Side-chain requirements for a nanobody against a MafI family immunity protein

An acidic surface interspersed with hydrophobic side chains poses a double problem: a binder must cover the nonpolar groups while compensating any carboxylates it strips of water. Such a site, on a MafI family immunity protein from Enterobacterales, was the target of a 123-residue nanobody.

Target sequence: MFAERIISFGRKLNGKLDQGLLDGALDYIKFNEEPLALEILCDHICEYDINVSQAEYDEVIELAKDMGFDINDAPYKHMKDLVI

Starting nanobody: QVQLVESGGGLVQAGGSLRLSCAASGFTVGNRVMGWYRQAPGKEREFVAAILGFSGSTYYADSVKGRFTISRDNAKNTVYLQMNSLKPEDTAVYYCAVELSSEESGGGNYQYWGQGTQVTVSS

Folding the sequences together gives this model.
């Protein structure tokens, strides 16, 4: 259910986030660790200061909410500062 | 040069505890995804625990939840795995790993591994 949405979001980071780190995060989906995959993606976005569009931010926040994450906590809170 | 050196393994009775250490050099642990993996004889390496760099959130394999705790000490550039209530099935070589960009690693793989430390839990 969430796997396709996580992959779709991750593909929008192509060319922005290091490809190895991106692929590594998405590999956790194959091991049925979808929450870890999304959290690693978002942690990398914050750690490497990856700028995202408003649309990308809205997409990942909705996904995080649907997965049960607290969007007022890191990394999601900090991602607001990376919206361009 | 990136290096990870695991220590703290050994022989312990079932129900006992061990604390593994992973000393890092060539990068700073505090802002990177770090993890522990293990490999038992005749099995594939499996995920044990992770600590995320930016958020500090921790994740555990179901088999170790409630018994193992991953933590880090940024001043010592070290990651730990506290293993409590050990069982014979926890017997394995435990590996520390870090995820780095290709710029940070000089074009290498995104995951870098230590040499491992043996944990043996006797019944």
């Amino acid at each position: 259910m969430f796997a396709e949405r996580i992959i779709s979001f991750g593909r929008k980071l192509n060319g922005k986030l290091d490809q190895g780190l991106l692929d590594g995060a998405l590999d956790y989906i194959k091991f049925n660790e979808e929450p870890l995959a999304l959290e690693i993606l978002c942690d990398h976005i914050c750690e490497y200061d990856i700028n995202v569009s408003q649309a990308e931010y809205d997409e990942v926040i909705e996904l995080a909410k649907d997965m049960g994450f607290d969007i007022n906590d890191a990394p999601y809170k900090h991602m607001k500062d990376l919206v361009i | 040069q990136v290096q990870l050196v695991e220590s703290g393994g050994g022989l312990v009775q079932a129900g006992g505890s061990l604390r593994l250490s992973c000393a890092a050099s060539g990068f700073t642990v505090g802002n990177r995804v770090m993890g522990w993996y293990r490999q038992a004889p005749g099995k594939e390496r499996e995920f044990v625990a992770a600590i995320l760099g930016f958020s500090g959130s921790t994740y555990y394999a179901d088999s170790v939840k409630g018994r193992f705790t991953i933590s880090r000490d940024n001043a010592k550039n070290t990651v730990y795995l506290q293993m409590n209530s050990l069982k014979p099935e926890d017997t394995a070589v435990y590996y520390c790993a870090v995820e780095l960009s290709s710029e940070e690693s000089g074009g290498g793989n995104y995951q870098y591994w230590g040499q491992g430390t043996q944990v043996t839990v006797s019944s």

All structures and binding changes described here were predicted computationally, not observed. Each mutant was built on, and compared with, the working design, meaning the best sequence up to that point. Every edit was in the binder, and numbering is sequential along each chain rather than by an antibody scheme.

1. G53P replaced a CDR2 glycine whose backbone hydrogen-bonded to target D43. The mutant looked like an improvement in predicted binding and became the working design. Proline packed against D43 instead, while binder R32 lost its salt bridge to target E47. The added packing, or a less flexible loop, may have outweighed the lost bonds.

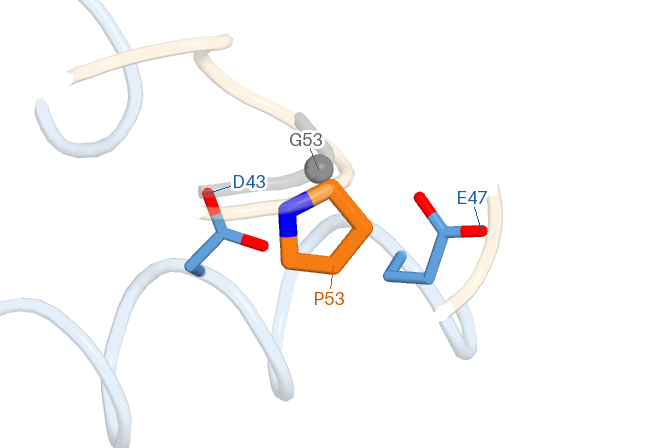
G53P beside target D43 and E47, with the old residue in gray, the new in orange and target residues in blue. The close-ups each come from a single predicted structure, whose polar contacts are dashed; the description keeps to bonds found in a majority of the models.

2. F54Y added a hydroxyl to a CDR2 ring lying against target D43, C46, E47, P75 and H78. Predicted binding resembled that of the working design, which was retained. Tyrosine kept those contacts and hydrogen-bonded to H78, perhaps only repaying the cost of desolvating its hydroxyl.

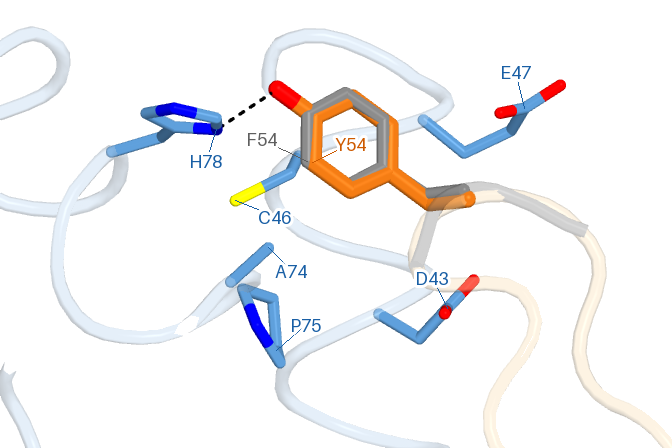
F54Y with target D43, C46, E47, A74, P75 and H78.

3. P53H exchanged the proline resting on target D43. Set against the working design, the mutant was comparable in computed binding, and proline stayed. Histidine touched target D43, H44 and E47 and hydrogen-bonded to H44, so broader contact possibly made up for lost rigidity.

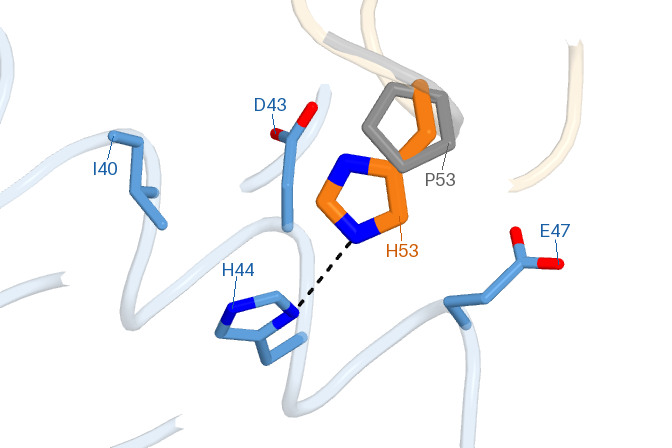
P53H with target I40, D43, H44 and E47.

4. V33M and L52V altered a CDR1 valine touching target I40 and a CDR2 leucine covering target E39, I40 and D43. In the model, this was a large step backward. Methionine reached target Y28 and L36, while the shorter valine lost I40. Crowding or lost packing could have been responsible, but neither edit was isolated.

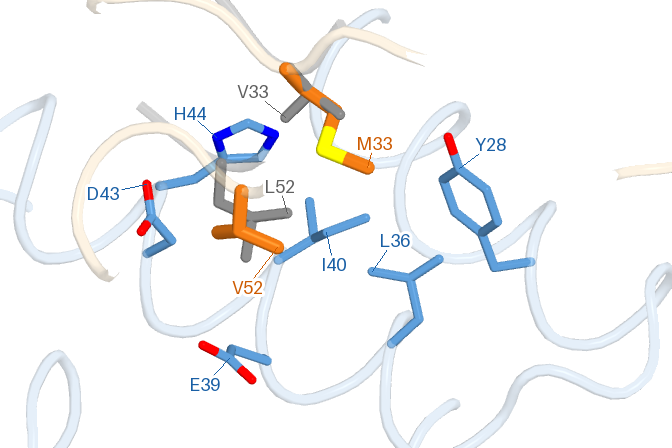
V33M and L52V with target Y28, L36, E39, I40, D43 and H44.

5. F54N and Y110R removed two rings, the first lying against target D43, C46, E47, P75 and H78, the second against target G20, D23, G24 and D27. Predicted binding trailed that of the working design. Asparagine hydrogen-bonded to D43 and E47, and arginine formed a salt bridge with D27. These links apparently could not replace the lost packing and the bonds from binder S55 to D43, although each edit's share was unresolved.

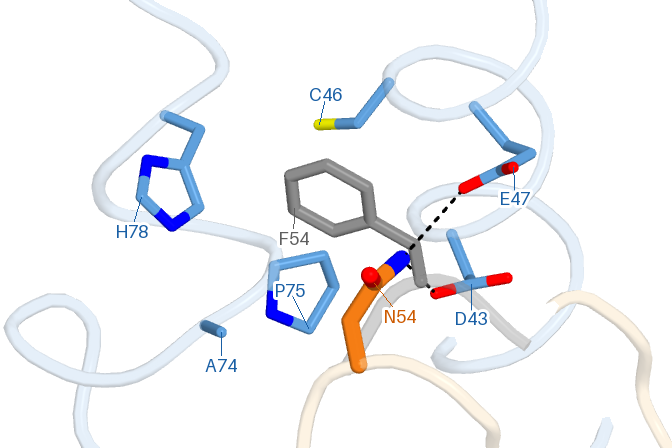
F54N with target D43, C46, E47, A74, P75 and H78.

6. G107S changed a CDR3 glycine that made no persistent contact with the target. Computed binding was superior, and the edit was carried forward. Serine made no lasting contact either, but binder E99 now touched target L21 and hydrogen-bonded to target H44, and binder Q111 bonded to target Y28. Two other hydrogen bonds disappeared. The benefit was probably indirect, through the shape of the loop.

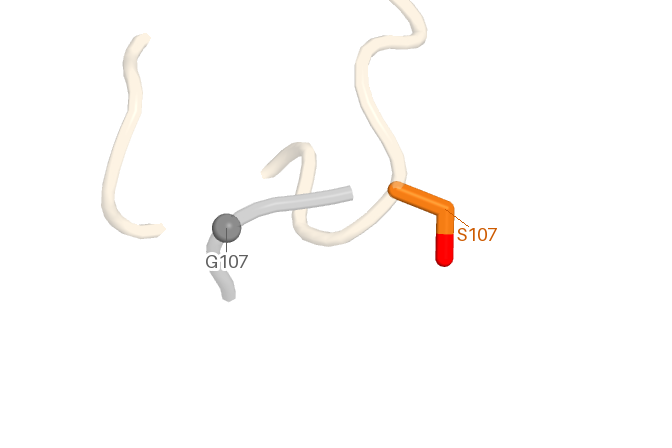
G107S, with the old binder superposed on the new pose and no target residue near enough to draw.

7. F54R placed a cation where the ring had met target D43, C46, E47, P75 and H78. The prediction was a severe setback. Arginine formed salt bridges with both acids, but the ring's packing vanished, and binder L52 and S55 lost their hold on D43. Complementary charge seemed a poor substitute for aromatic fit.

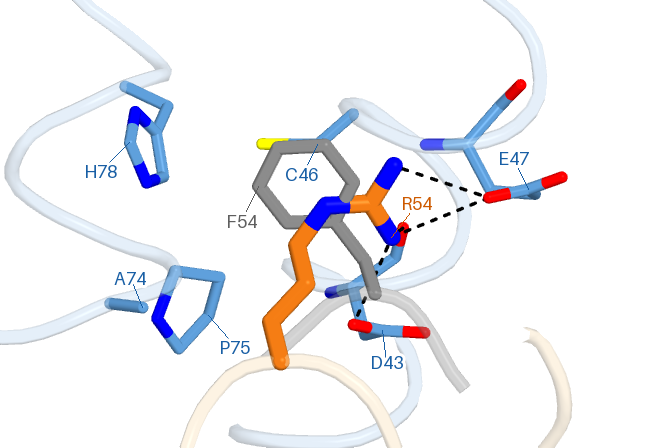
F54R with target D43, C46, E47, A74, P75 and H78.

8. F54Y revisited the same ring and its target patch, now with binder S107 present. Modelled binding matched that of the working design, so phenylalanine remained. The hydrogen bond to target H78 returned with packing unchanged, suggesting that the ring mattered more than the hydroxyl.

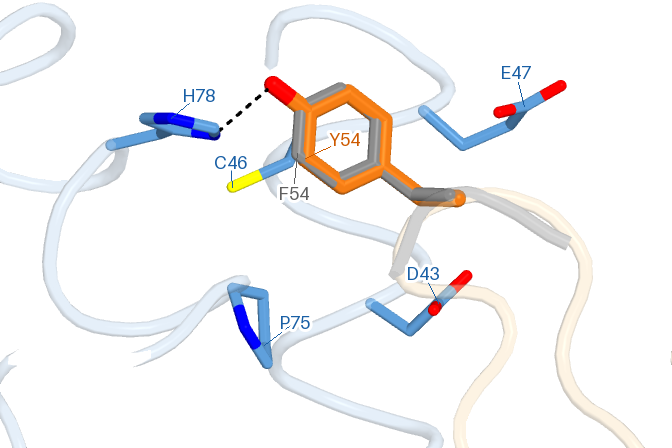
F54Y with target D43, C46, E47, P75 and H78.

9. N31S shortened a CDR1 residue that only grazed target E47 and Y48. The mutant was indistinguishable from the working design in predicted binding and was not kept. Serine's contact was equally faint, consistent with a peripheral position.

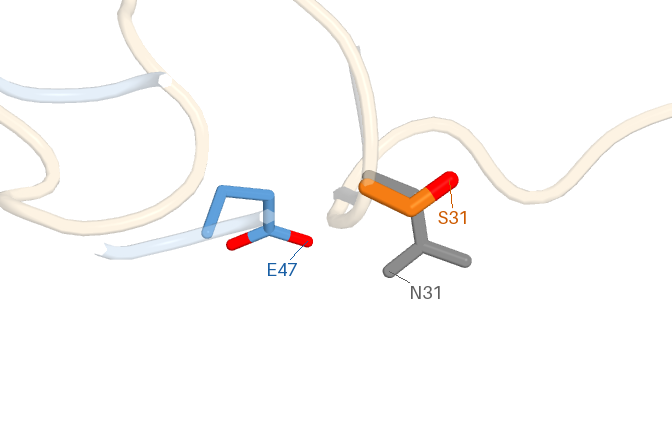
N31S beside target E47.

10. S102T added a methyl group to a CDR3 serine that hydrogen-bonded to target D18 through both backbone and side chain. Computationally, this looked like a step backward. Threonine kept both bonds and added one to the backbone of target G20, but the contacts that binder E99 and Q111 had gained with G107S were lost. The branched side chain may have shifted the loop.

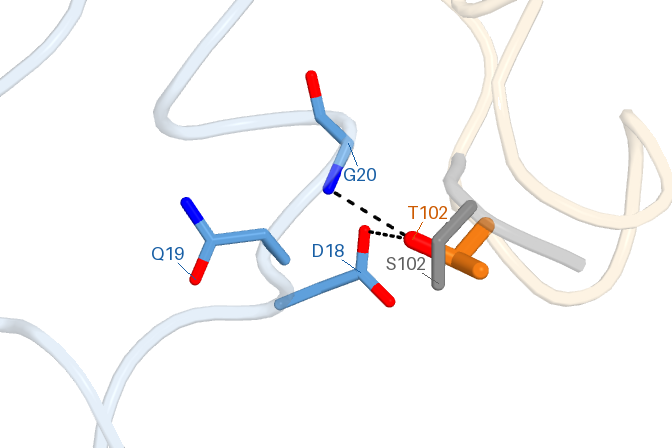
S102T with target D18, Q19 and G20.

11. E99R reversed the charge of a CDR3 residue that touched target L21 and hydrogen-bonded to target H44. Predicted binding fell below that of the working design. Arginine left both partners to contact target G24 and pair with target D27, and binder Q111 lost its bond to target Y28. The salt bridge was presumably worth less than the network it displaced.

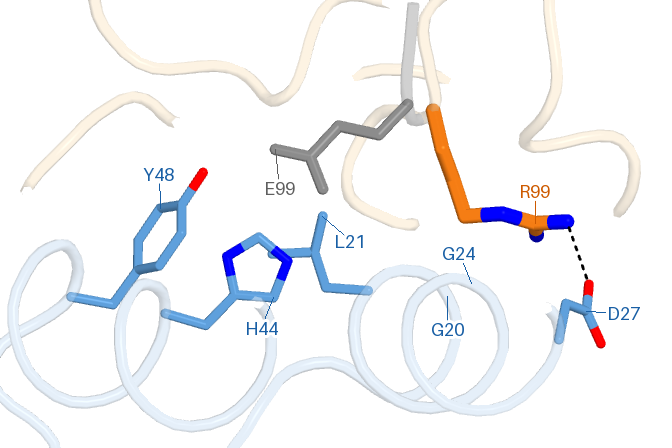
E99R with target G20, L21, G24, D27, H44 and Y48.

12. A50L enlarged a CDR2 alanine abutting target L36. Set against the working design, the mutant was inferior in modelled binding. Leucine additionally reached target Y28, but binder F47 lost target Y28 and E33, and binder V33 lost target I40. The extra bulk probably wedged these neighbors away from their partners.

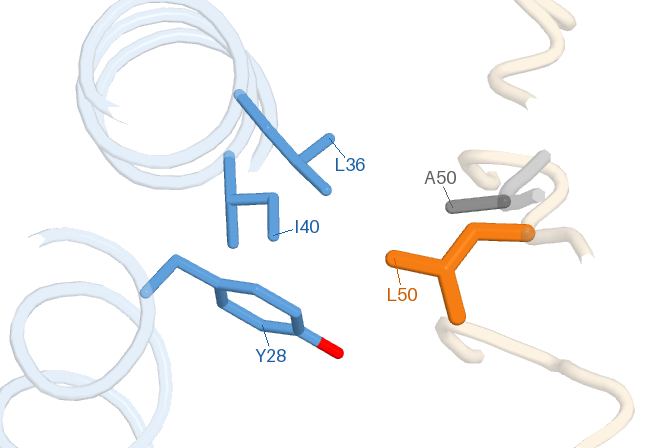
A50L with target Y28, L36 and I40.

13. F54R and Y110N replaced the ring on target D43, C46, E47, P75 and H78 and the ring on target D23, G24 and D27. The model indicated a loss of binding. Arginine paired with D43 and E47 but missed P75 and H78, while asparagine touched only target G20. Binder S55 again released D43, as with F54R alone, which pointed to arginine as the likely liability.

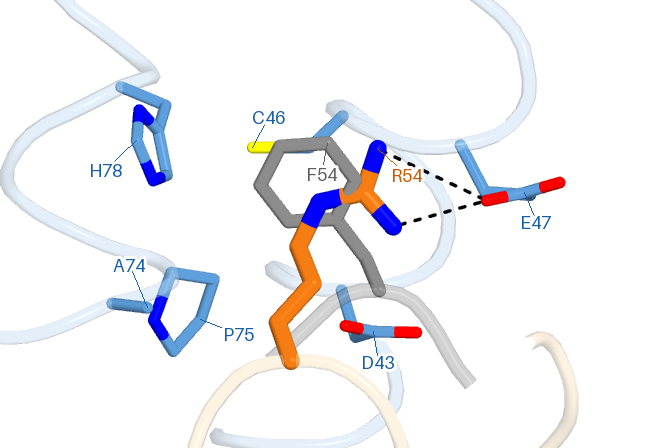
F54R with target D43, C46, E47, A74, P75 and H78.

14. L52K introduced a charge in place of the leucine spanning target E39, I40 and D43. Predicted binding lagged far behind that of the working design. The complex could not be modelled reliably, so no contacts explained the result, although loss of a nonpolar partner for I40 was a plausible cause.

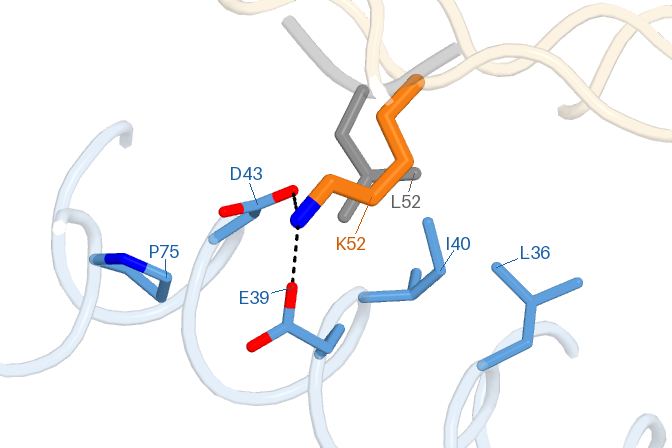
L52K with target L36, E39, I40, D43 and P75.

15. P53G restored glycine where proline now touched target D43 and E47. Computed binding was markedly inferior. The backbone bond to D43 returned, but binder F54 lost E47 and binder E99 lost target L21. Since histidine had been tolerated here, glycine's flexibility or lack of a side chain was the probable weakness.

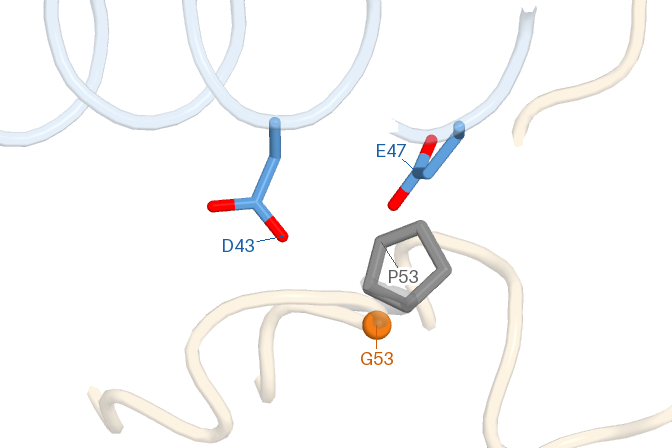
P53G beside target D43 and E47.

16. Y110F removed the hydroxyl from the CDR3 ring lying over target D23, G24 and D27. In the prediction this looked like a wash, and the working design stood. Phenylalanine preserved all three contacts, implying that the hydroxyl contributed little.

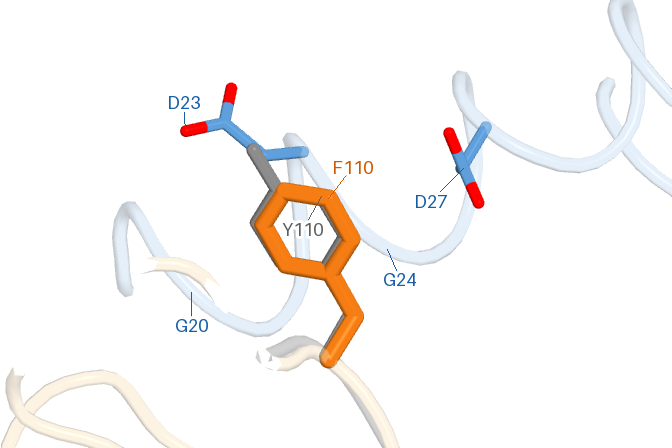
Y110F with target G20, D23, G24 and D27.

17. A50I and S102H enlarged the alanine next to target L36 and the serine bonded to target D18. Modelled binding fell short of the working design's. Isoleucine reached target Y28 while binder V33 and F47 lost packing, echoing A50L, and histidine kept only the backbone bond to D18. Either edit could have contributed.

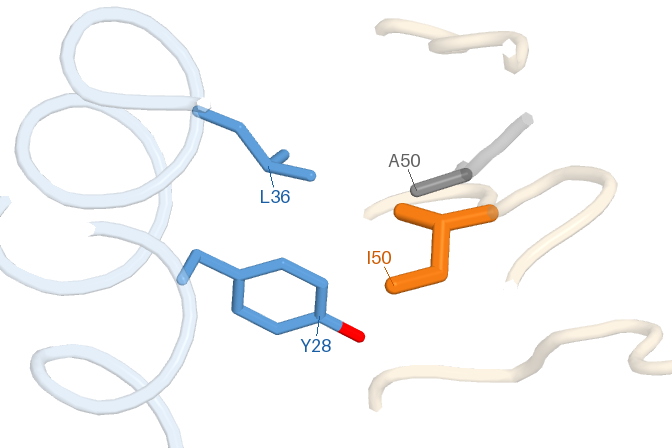
A50I with target Y28 and L36.

18. F54Y and Y110N modified the ring against target D43, C46, E47, P75 and H78 and removed the one over target D23, G24 and D27. Predicted binding was superior to that of the working design, and both edits were adopted. Tyrosine hydrogen-bonded to H78, while asparagine stayed against D23 and G24 and bonded to D27. Binder F47 and L52 also gained packing on target F31 and L36, respectively. Because F54Y alone had been neutral, the gain probably required Y110N, whether by itself or together with the tyrosine.

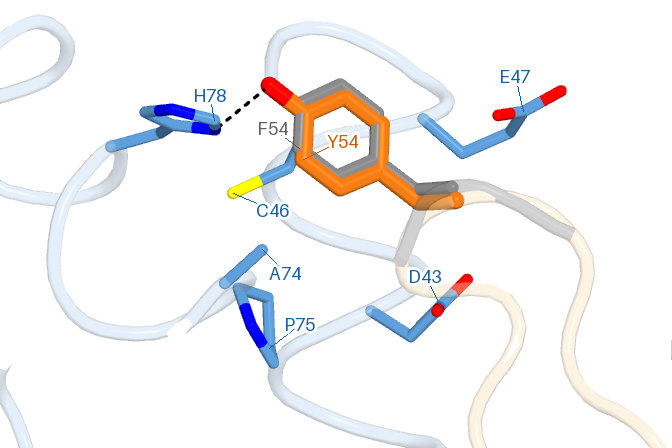
F54Y with target D43, C46, E47, A74, P75 and H78.

The best design overall thus carried G53P, F54Y, G107S and Y110N. Its interface was modelled with confidence, and its predicted binding far surpassed that of the starting nanobody.

Final sequence: QVQLVESGGGLVQAGGSLRLSCAASGFTVGNRVMGWYRQAPGKEREFVAAILPYSGSTYYADSVKGRFTISRDNAKNTVYLQMNSLKPEDTAVYYCAVELSSEESGSGNNQYWGQGTQVTVSS

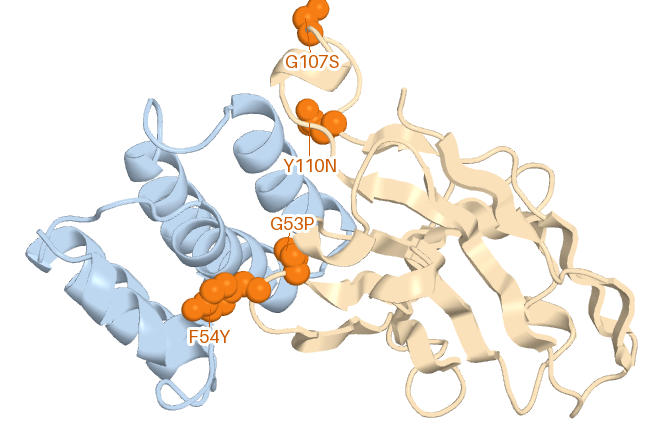
The final complex, with the target in pale blue, the binder in pale orange and side chains differing from the start as orange spheres.

Taken together, the predictions favored a binder that met this acidic surface with close packing and hydrogen bonds. In CDR2 they favored a small alanine at 50, leucine at 52 against target I40, proline or histidine at 53, and phenylalanine or tyrosine at 54 against target C46, P75 and H78. Binder S55, S57 and Y59 supplied neutral hydrogen-bond partners for target E39, with S55 also holding target D43, while framework Y37 and F47 covered target Y28 and F31. In CDR3 the preference was for glutamate at 99 facing target H44, serine at 102 facing target D18, serine at the noncontacting position 107 and, at least alongside binder Y54, asparagine at 110 facing target D27.

The predictions disfavored glycine at 53, added bulk at 50 or 102, and the pairing of V33M with L52V. They also argued against simply answering the target's acids with cations: every mutant that introduced lysine or arginine was predicted to bind less well, even when salt bridges formed.